User: The target is a bacterial acyl-coenzyme A thioesterase, THEM4, and the binder is a nanobody.

Target sequence: MESSFECRDDYEGYPGQLHGGVIAMLLDGVMTNCLFATGRVAVTAELGIRYLHPVRTNVPALVRARVERARTRLQIVVAELIQDGKVKARASAKFLEASKPRSPQAPKPKAPSVNG

Starting nanobody: QVQLQESGGGLVQAGGSLRLSCAASGRTSSINQMGWFRQAPGKEREFVATIFLGFGPPYYTDSVKGRFTISRDNAKNTVYLQMNSLKPDDTAVYYCAALDVSLFSSGNGNYFDYWGQGTQVTVSS

This is the structural model for those sequences.
């Protein structure tokens, strides 16, 4: 899973630098969407973020994630934020597959229609 | 509560285009992400695309990258899915979904909390 993000200066923490909370939201977002793409429904149990270098505003950032480990009820997902070809932040998250959801589940699919 | 209303589905020839819309109504102030899922006959529901209503990039499943574009109109609480270069494999019921961050504190932030009833997209040769 990957996407490009416009690091607008509206999102500054320190002048010229993307806010650390914004970086965290981007990393969590790409990891969560990475799980959506695998068809698994999971909840975040643990999130770790390592801020390696300042992320500059007004320079595009690439966020990407992959599943590093999948077990029966546990998935470990890793993510990176990259700017100018350098990794600026890393994240690792543990996701627990939902066996008893705490919110309303998605509607059941309708019966298959006739194929065209 | 939040209601999702989908529109724009239908029958189209391969290579054609459709634009799906999903309008959110009700108590929408805590909705921060919306997206599209689809379910083809005989298959499990699959993720298609999501967009944040605040900030954040869009995300796409690999099979639609470069062909589908998700966008939003926050004034109307509406998201769109522009589907170009449609293929027969895109035939499915498309569901709109929304994520409520007010439920995130309960550990449910990775589930979509609200779902539309679905709209049929059929791509014929």
């Amino acid at each position: 899973m990957e996407s490009s993000f416009e690091c607008r200066d509206d999102y500054e923490g320190y002048p010229g630098q993307l806010h650390g909370g914004v970086i965290a939201m981007l990393l969590d977002g790409v990891m969560t969407n990475c799980l959506f793409a695998t068809g698994r429904v999971a909840v975040t149990a643990e999130l770790g973020i390592r801020y390696l270098h300042p992320v500059r505003t007004n320079v595009p950032a690439l966020v990407r994630a992959r599943v590093e480990r999948a077990r029966t009820r546990l998935q470990i997902v890793v993510a990176e934020l990259i700017q100018d070809g350098k990794v600026k932040a890393r994240a690792s998250a543990k996701f627990l597959e939902a066996s008893k959801p705490r919110s309303p589940q998605a509607p059941k699919p309708k019966a298959p229609s006739v194929n065209g | 509560q939040v209601q999702l209303q989908e529109s724009g589905g239908g029958l189209v020839q391969a290579g054609g285009s459709l634009r799906l819309s999903c309008a959110a109504s009700g108590r929408t102030s805590s909705i921060n992400q919306m997206g599209w899922f689809r379910q083809a006959p005989g298959k499990e529901r699959e993720f298609v695309a999501t967009i944040f209503l605040g900030f954040g990039p869009p995300y796409y499943t690999d099979s639609v990258k470069g062909r589908f574009t998700i966008s939003r109109d926050n004034a109307k609480n509406t998201v769109y899915l522009q589907m170009n270069s449609l293929k027969p494999d895109d035939t499915a019921v498309y569901y709109c979904a929304a994520l409520d961050v007010s439920l995130f504190s309960s550990g449910n932030g990775n589930y979509f909390d609200y779902w539309g009833q679905g709209t049929q997209v059929t791509v014929s040769s």

Where does it sit?

Advisor: It covers a largely hydrophobic helical face, from target V22 to A37, and neighbouring strands and loops. Its CDR2 loop lies near the target's N-terminal strand, and CDR3 near target V41. All structures and binding outcomes here come from prediction, not experiment. Numbering runs sequentially along each chain, without an antibody scheme. Replaced residues are the binder's, and the residues they contact are the target's.

User: What does Y59T+S106N do?

Advisor: Y59 rests against M1, S3, G29, V30 and N33 and hydrogen-bonds to the V30 backbone; S106 has no lasting contact. Predicted binding is much weaker, with no reliable pose. Threonine is probably too small to cover the ring's patch, though S106N may contribute.

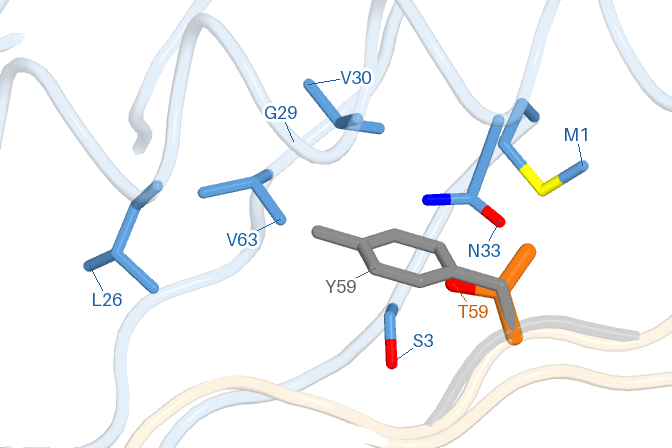
Y59T is overlaid on the starting pose near target M1, V30 and N33, with the old side chain gray, the new orange and the target blue. The close-ups each come from a single predicted structure, whose polar contacts are dashed; only those that persist from model to model count as bonds in the text.

User: And N108R+G109L?

Advisor: N108 lies against R102, while G109 has no regular partner. Predicted binding is stronger, making this the current lead. In a shifted pose, R108 forms a salt bridge with D28 and L109 meets V43. Charge pairing and hydrophobic burial could both help.

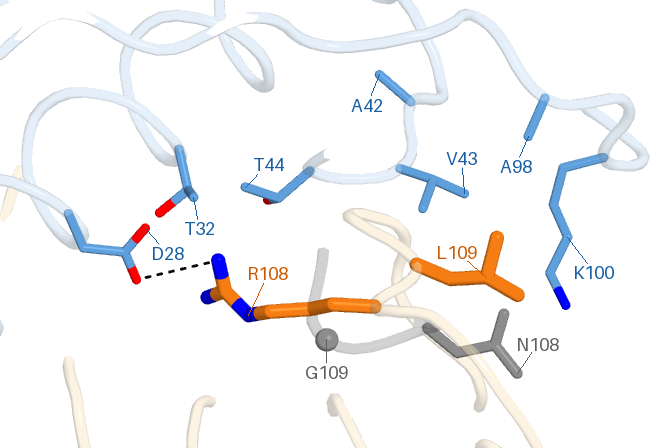
N108R+G109L is shown with target D28 and V43.

User: What about P57M+L109W?

Advisor: P57 contacts S3, F5 and L26, and L109 contacts V43. The pair weakens predicted binding. M57 keeps proline's partners, but W109 only grazes A42, V43 and T44, so the larger ring may fit poorly here.

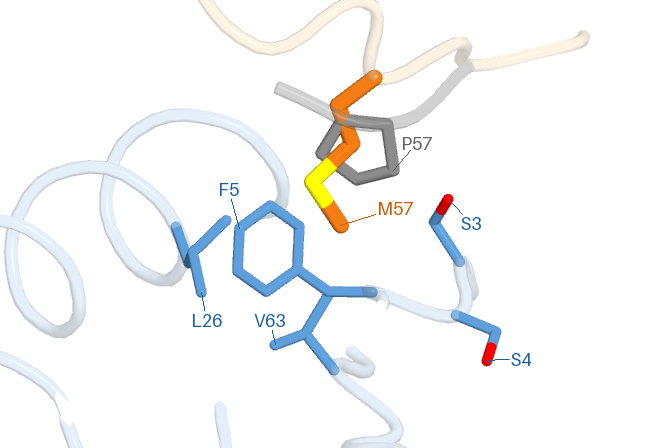
P57M is shown beside target S3, F5 and L26.

User: Suppose S106R joins them, giving P57M+S106R+L109W?

Advisor: P57 and L109 start from those same contacts, and S106 from none. Again predicted binding is weaker than the current lead's. The pose moves: M57 leaves S3, W109 reaches S99 and P101, and R106 finds no partner. Hydrogen bonds from binder Y59 to V30 and binder N110 to A42 and T44 disappear, plausibly explaining the decline.

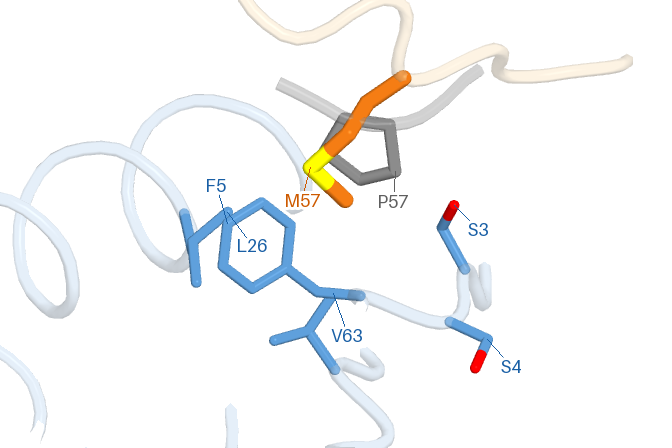
P57M appears with target F5 and L26.

User: How does G107H+R108K fare?

Advisor: G107 makes no consistent contact, and R108 pairs with D28. Predicted binding weakens. H107 gains nothing, and K108 hydrogen-bonds to T44 through backbone atoms as the binder shifts. Binder N110 loses its T44 bond, and binder Q33 its bond to target N33. Positive charge alone apparently does not preserve the arrangement.

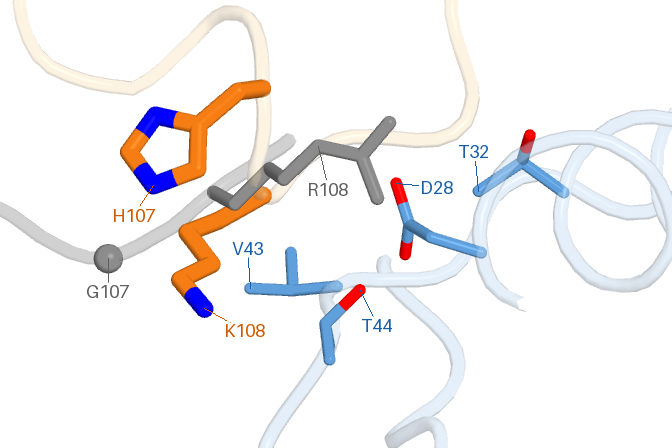
G107H+R108K is drawn near target D28 and T44.

User: What happens with N110E+Y111R?

Advisor: N110 hydrogen-bonds to the A42 backbone and to T44, while Y111 leans on V41 and K100. This step gives much weaker predicted binding and no dependable pose. Glutamate is longer and lacks asparagine's side-chain hydrogen-bond donor, a possible cause, although R111's share is unknown.

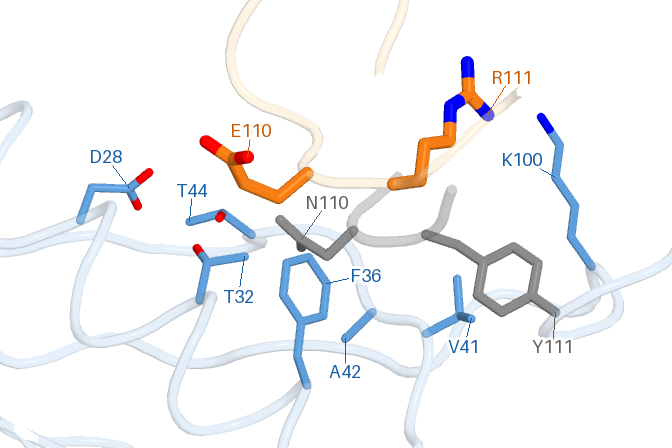
N110E+Y111R is shown among target V41, A42, T44 and K100.

User: And Y111F+F112W?

Advisor: Y111 touches V41 and K100, and F112 sits against F36. Predicted binding becomes much weaker, and no convincing pose emerges. Both positions remain aromatic, but tryptophan may be too bulky beside F36.

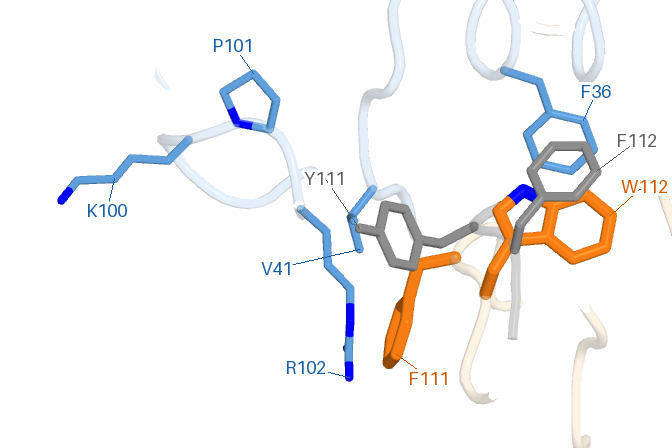
Y111F+F112W appears beside target F36, V41 and K100.

User: What does L99V+R108D change?

Advisor: L99 brushes F36, and R108 holds the D28 salt bridge. The result is weaker predicted binding. Neither new residue keeps a contact, and the altered pose loses binder N110's backbone bond to A42. Aspartate cannot pair with D28 and may be repelled by it.

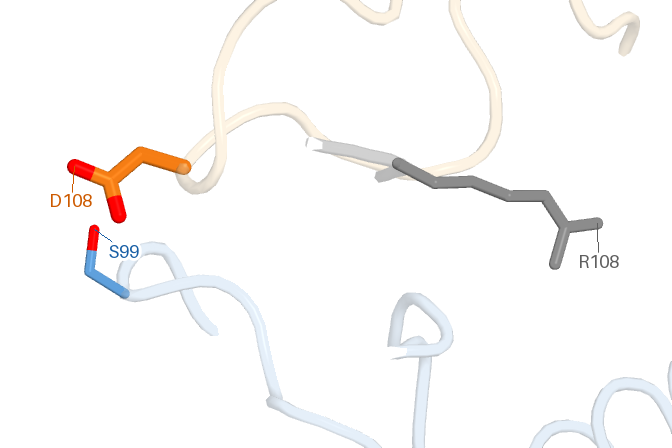
R108D is shown near target S99, with the old binder overlaid on the new pose.

User: What about T50H+R108Y+Y111L?

Advisor: T50 hydrogen-bonds to N33, R108 pairs with D28, and Y111 contacts V41 and K100. Together they leave predicted binding much weaker. H50 keeps the N33 bond and adds F36, Y108 meets V43 and A98, and L111 retains V41. The new packing probably cannot offset losing the salt bridge and binder N110's bonds to A42 and T44 as the pose shifts.

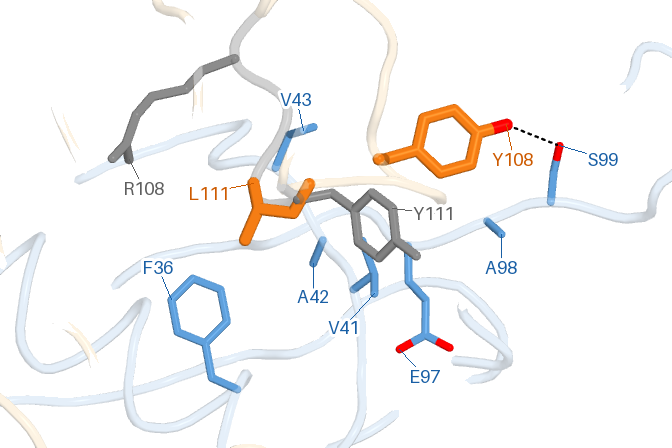
R108Y+Y111L is shown near target V41, V43 and A98, with the old binder overlaid on the new pose.

User: And P58K+Y59A?

Advisor: P58 makes a backbone hydrogen bond with S3, and Y59 spans the patch around M1, V30 and N33. Predicted binding is far weaker, without a trustworthy pose. As with threonine, a small residue at 59 likely leaves a gap; losing proline's rigidity could also matter.

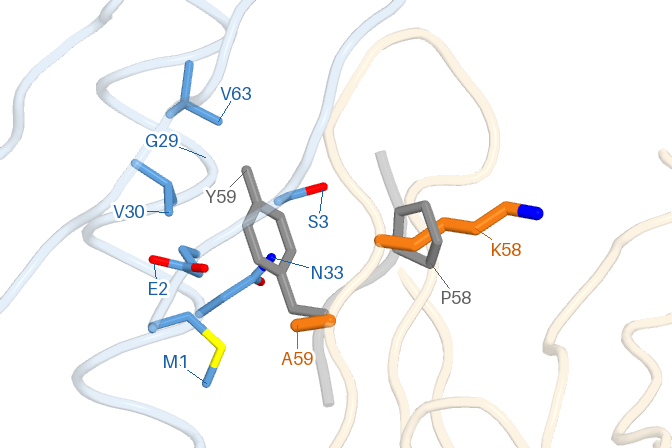
P58K+Y59A is drawn with target S3, V30 and N33.

User: How about P57M+Y59F?

Advisor: P57 touches S3, F5 and L26; Y59 covers its patch and bonds to V30. Predicted binding strengthens, and this becomes the current lead. The pose adjusts, with M57 keeping proline's partners and F59 keeping tyrosine's while adding E2. The hydroxyl's hydrogen bond thus seems dispensable, though neither replacement earns the credit alone.

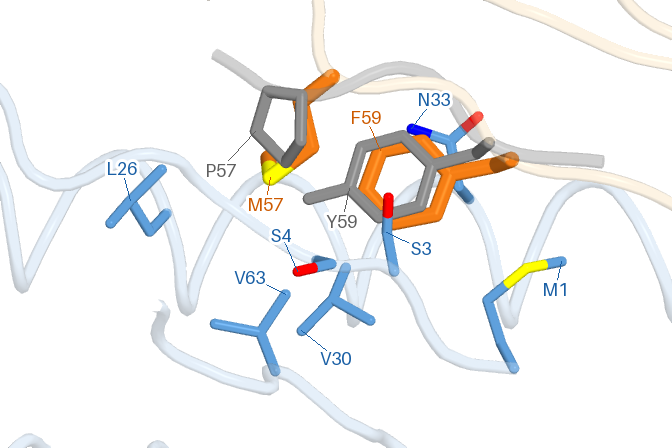
P57M+Y59F appears with target S3, L26, V30 and N33.

User: What follows from P58T+L109W?

Advisor: P58 has its backbone bond with S3, and L109 now contacts V41, A42 and P101. Weaker binding is predicted. T58 keeps the bond, W109 touches V41 and A98, and binder F55 loses L26. Removing proline may loosen CDR2's packing.

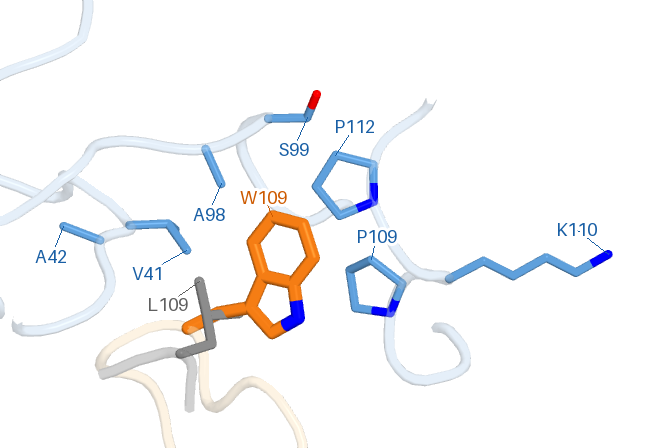
L109W is shown near target V41, A42 and A98.

User: And with S106R included, P58T+S106R+L109W?

Advisor: P58 and L109 begin as before, with S106 free of contacts. Against the current lead, predicted binding is much weaker. T58 still bonds to S3, and W109 reaches V41, V43, A98 and P101, but the pose shifts and binder N110 loses T44. Comparison with the previous step suggests R106 hurts in this combination, despite having no steady partner.

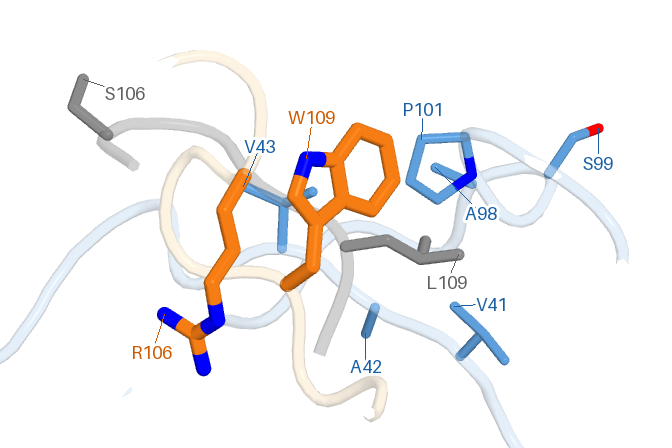
S106R+L109W is drawn near target V41, V43, A98 and P101.

User: What does G54I+F59L+Y111W do?

Advisor: G54 skims Y11, F59 covers the patch between the N-terminal strand and helix, and Y111 touches V41 and P101. Predicted binding is about unchanged, so the current lead stays. In a shifted pose, I54 still only skims Y11, L59 retains just M1, V30 and N33, and W111 adds F36. Leucine may suffice, or gains and losses may cancel.

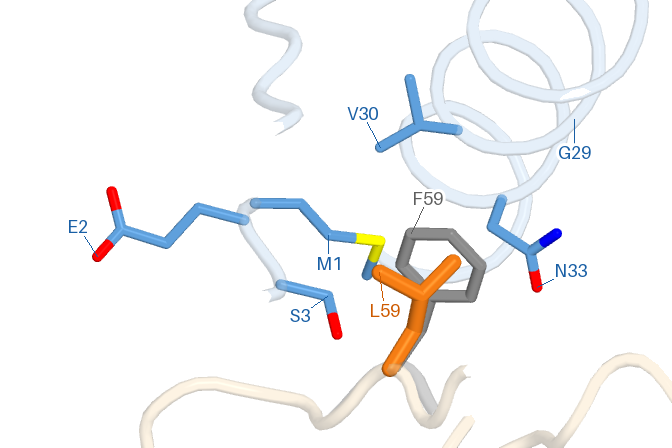
F59L appears beside target M1, V30 and N33.

User: What about F52M+V101G+L109W?

Advisor: F52 lies on G29, V101 has no stable contact, and L109 meets V41, A42 and P101. This combination has stronger predicted binding and becomes the current lead. The binder repositions, with M52 still on G29, G101 without a partner and W109 only grazing A42. These contacts do not explain the gain.

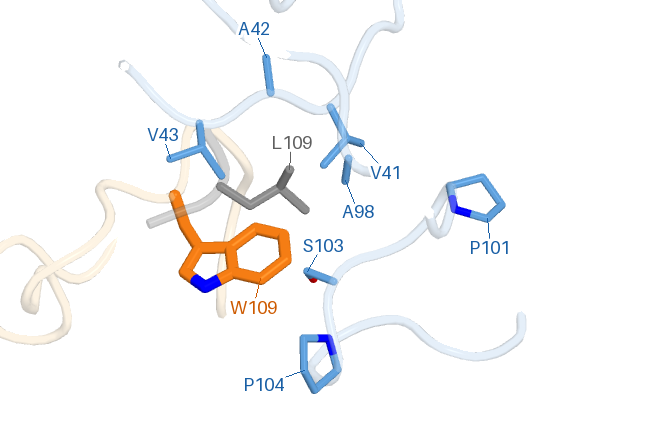
L109W is shown among target V41, A42 and P101.

User: And S106R+Y111R?

Advisor: S106 remains without a partner, and Y111 rests on V41. Predicted binding is stronger, giving a new current lead. R106 makes no lasting contact, and R111 keeps V41, probably through its hydrocarbon stem. Binder L99 now packs against F36 and binder W109 against A42 and A98, so the benefit may be indirect.

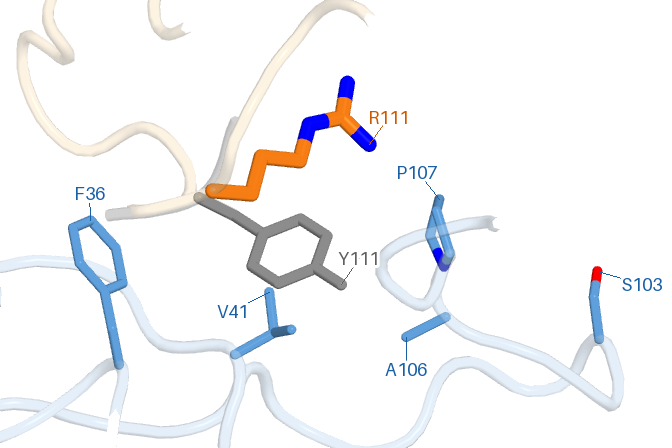
Y111R is drawn near target F36 and V41.

User: Which design is best overall?

Advisor: That one, carrying F52M+P57M+Y59F+V101G+S106R+N108R+G109W+Y111R relative to the start. Its predicted binding is much stronger than the starting nanobody's, and its interface is modelled with confidence.

Final sequence: QVQLQESGGGLVQAGGSLRLSCAASGRTSSINQMGWFRQAPGKEREFVATIMLGFGMPFYTDSVKGRFTISRDNAKNTVYLQMNSLKPDDTAVYYCAALDGSLFSRGRWNRFDYWGQGTQVTVSS

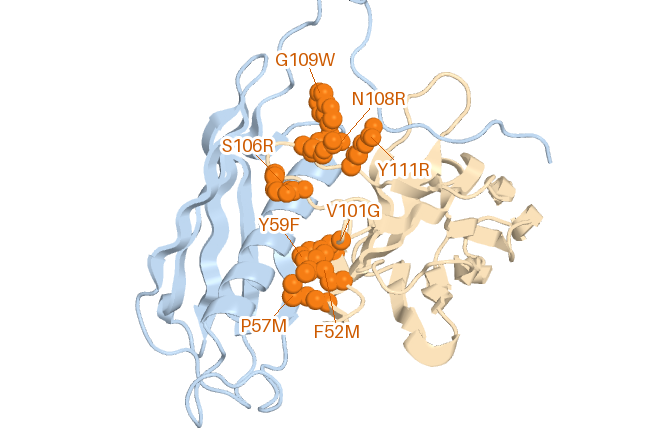
The final complex shows the target in pale blue, the binder in pale orange and the changed side chains as orange spheres.

User: What does this target want from a binder?

Advisor: The predictions favor hydrophobic coverage held by a few hydrogen bonds. Binder F55 and M57 cover target F5 and L26, while binder F47, L99 and F112 gather around target F36. Position 59 suits a sizeable hydrophobic residue against target M1, V30 and N33. Polar anchors come from binder Q33 and T50 to target N33, binder P58's backbone to target S3, and binder N110 to target A42 and T44.

Arginine is the favored residue at 108, although its salt bridge to target D28 is not among the final contacts. Binder R106, W109 and R111 depend on context, having also appeared in designs with weaker predicted binding. With the caution that replacements always came in groups, the predictions argue against small residues at 59, replacing P58, enlarging F112 and disturbing N110's hydrogen bonds.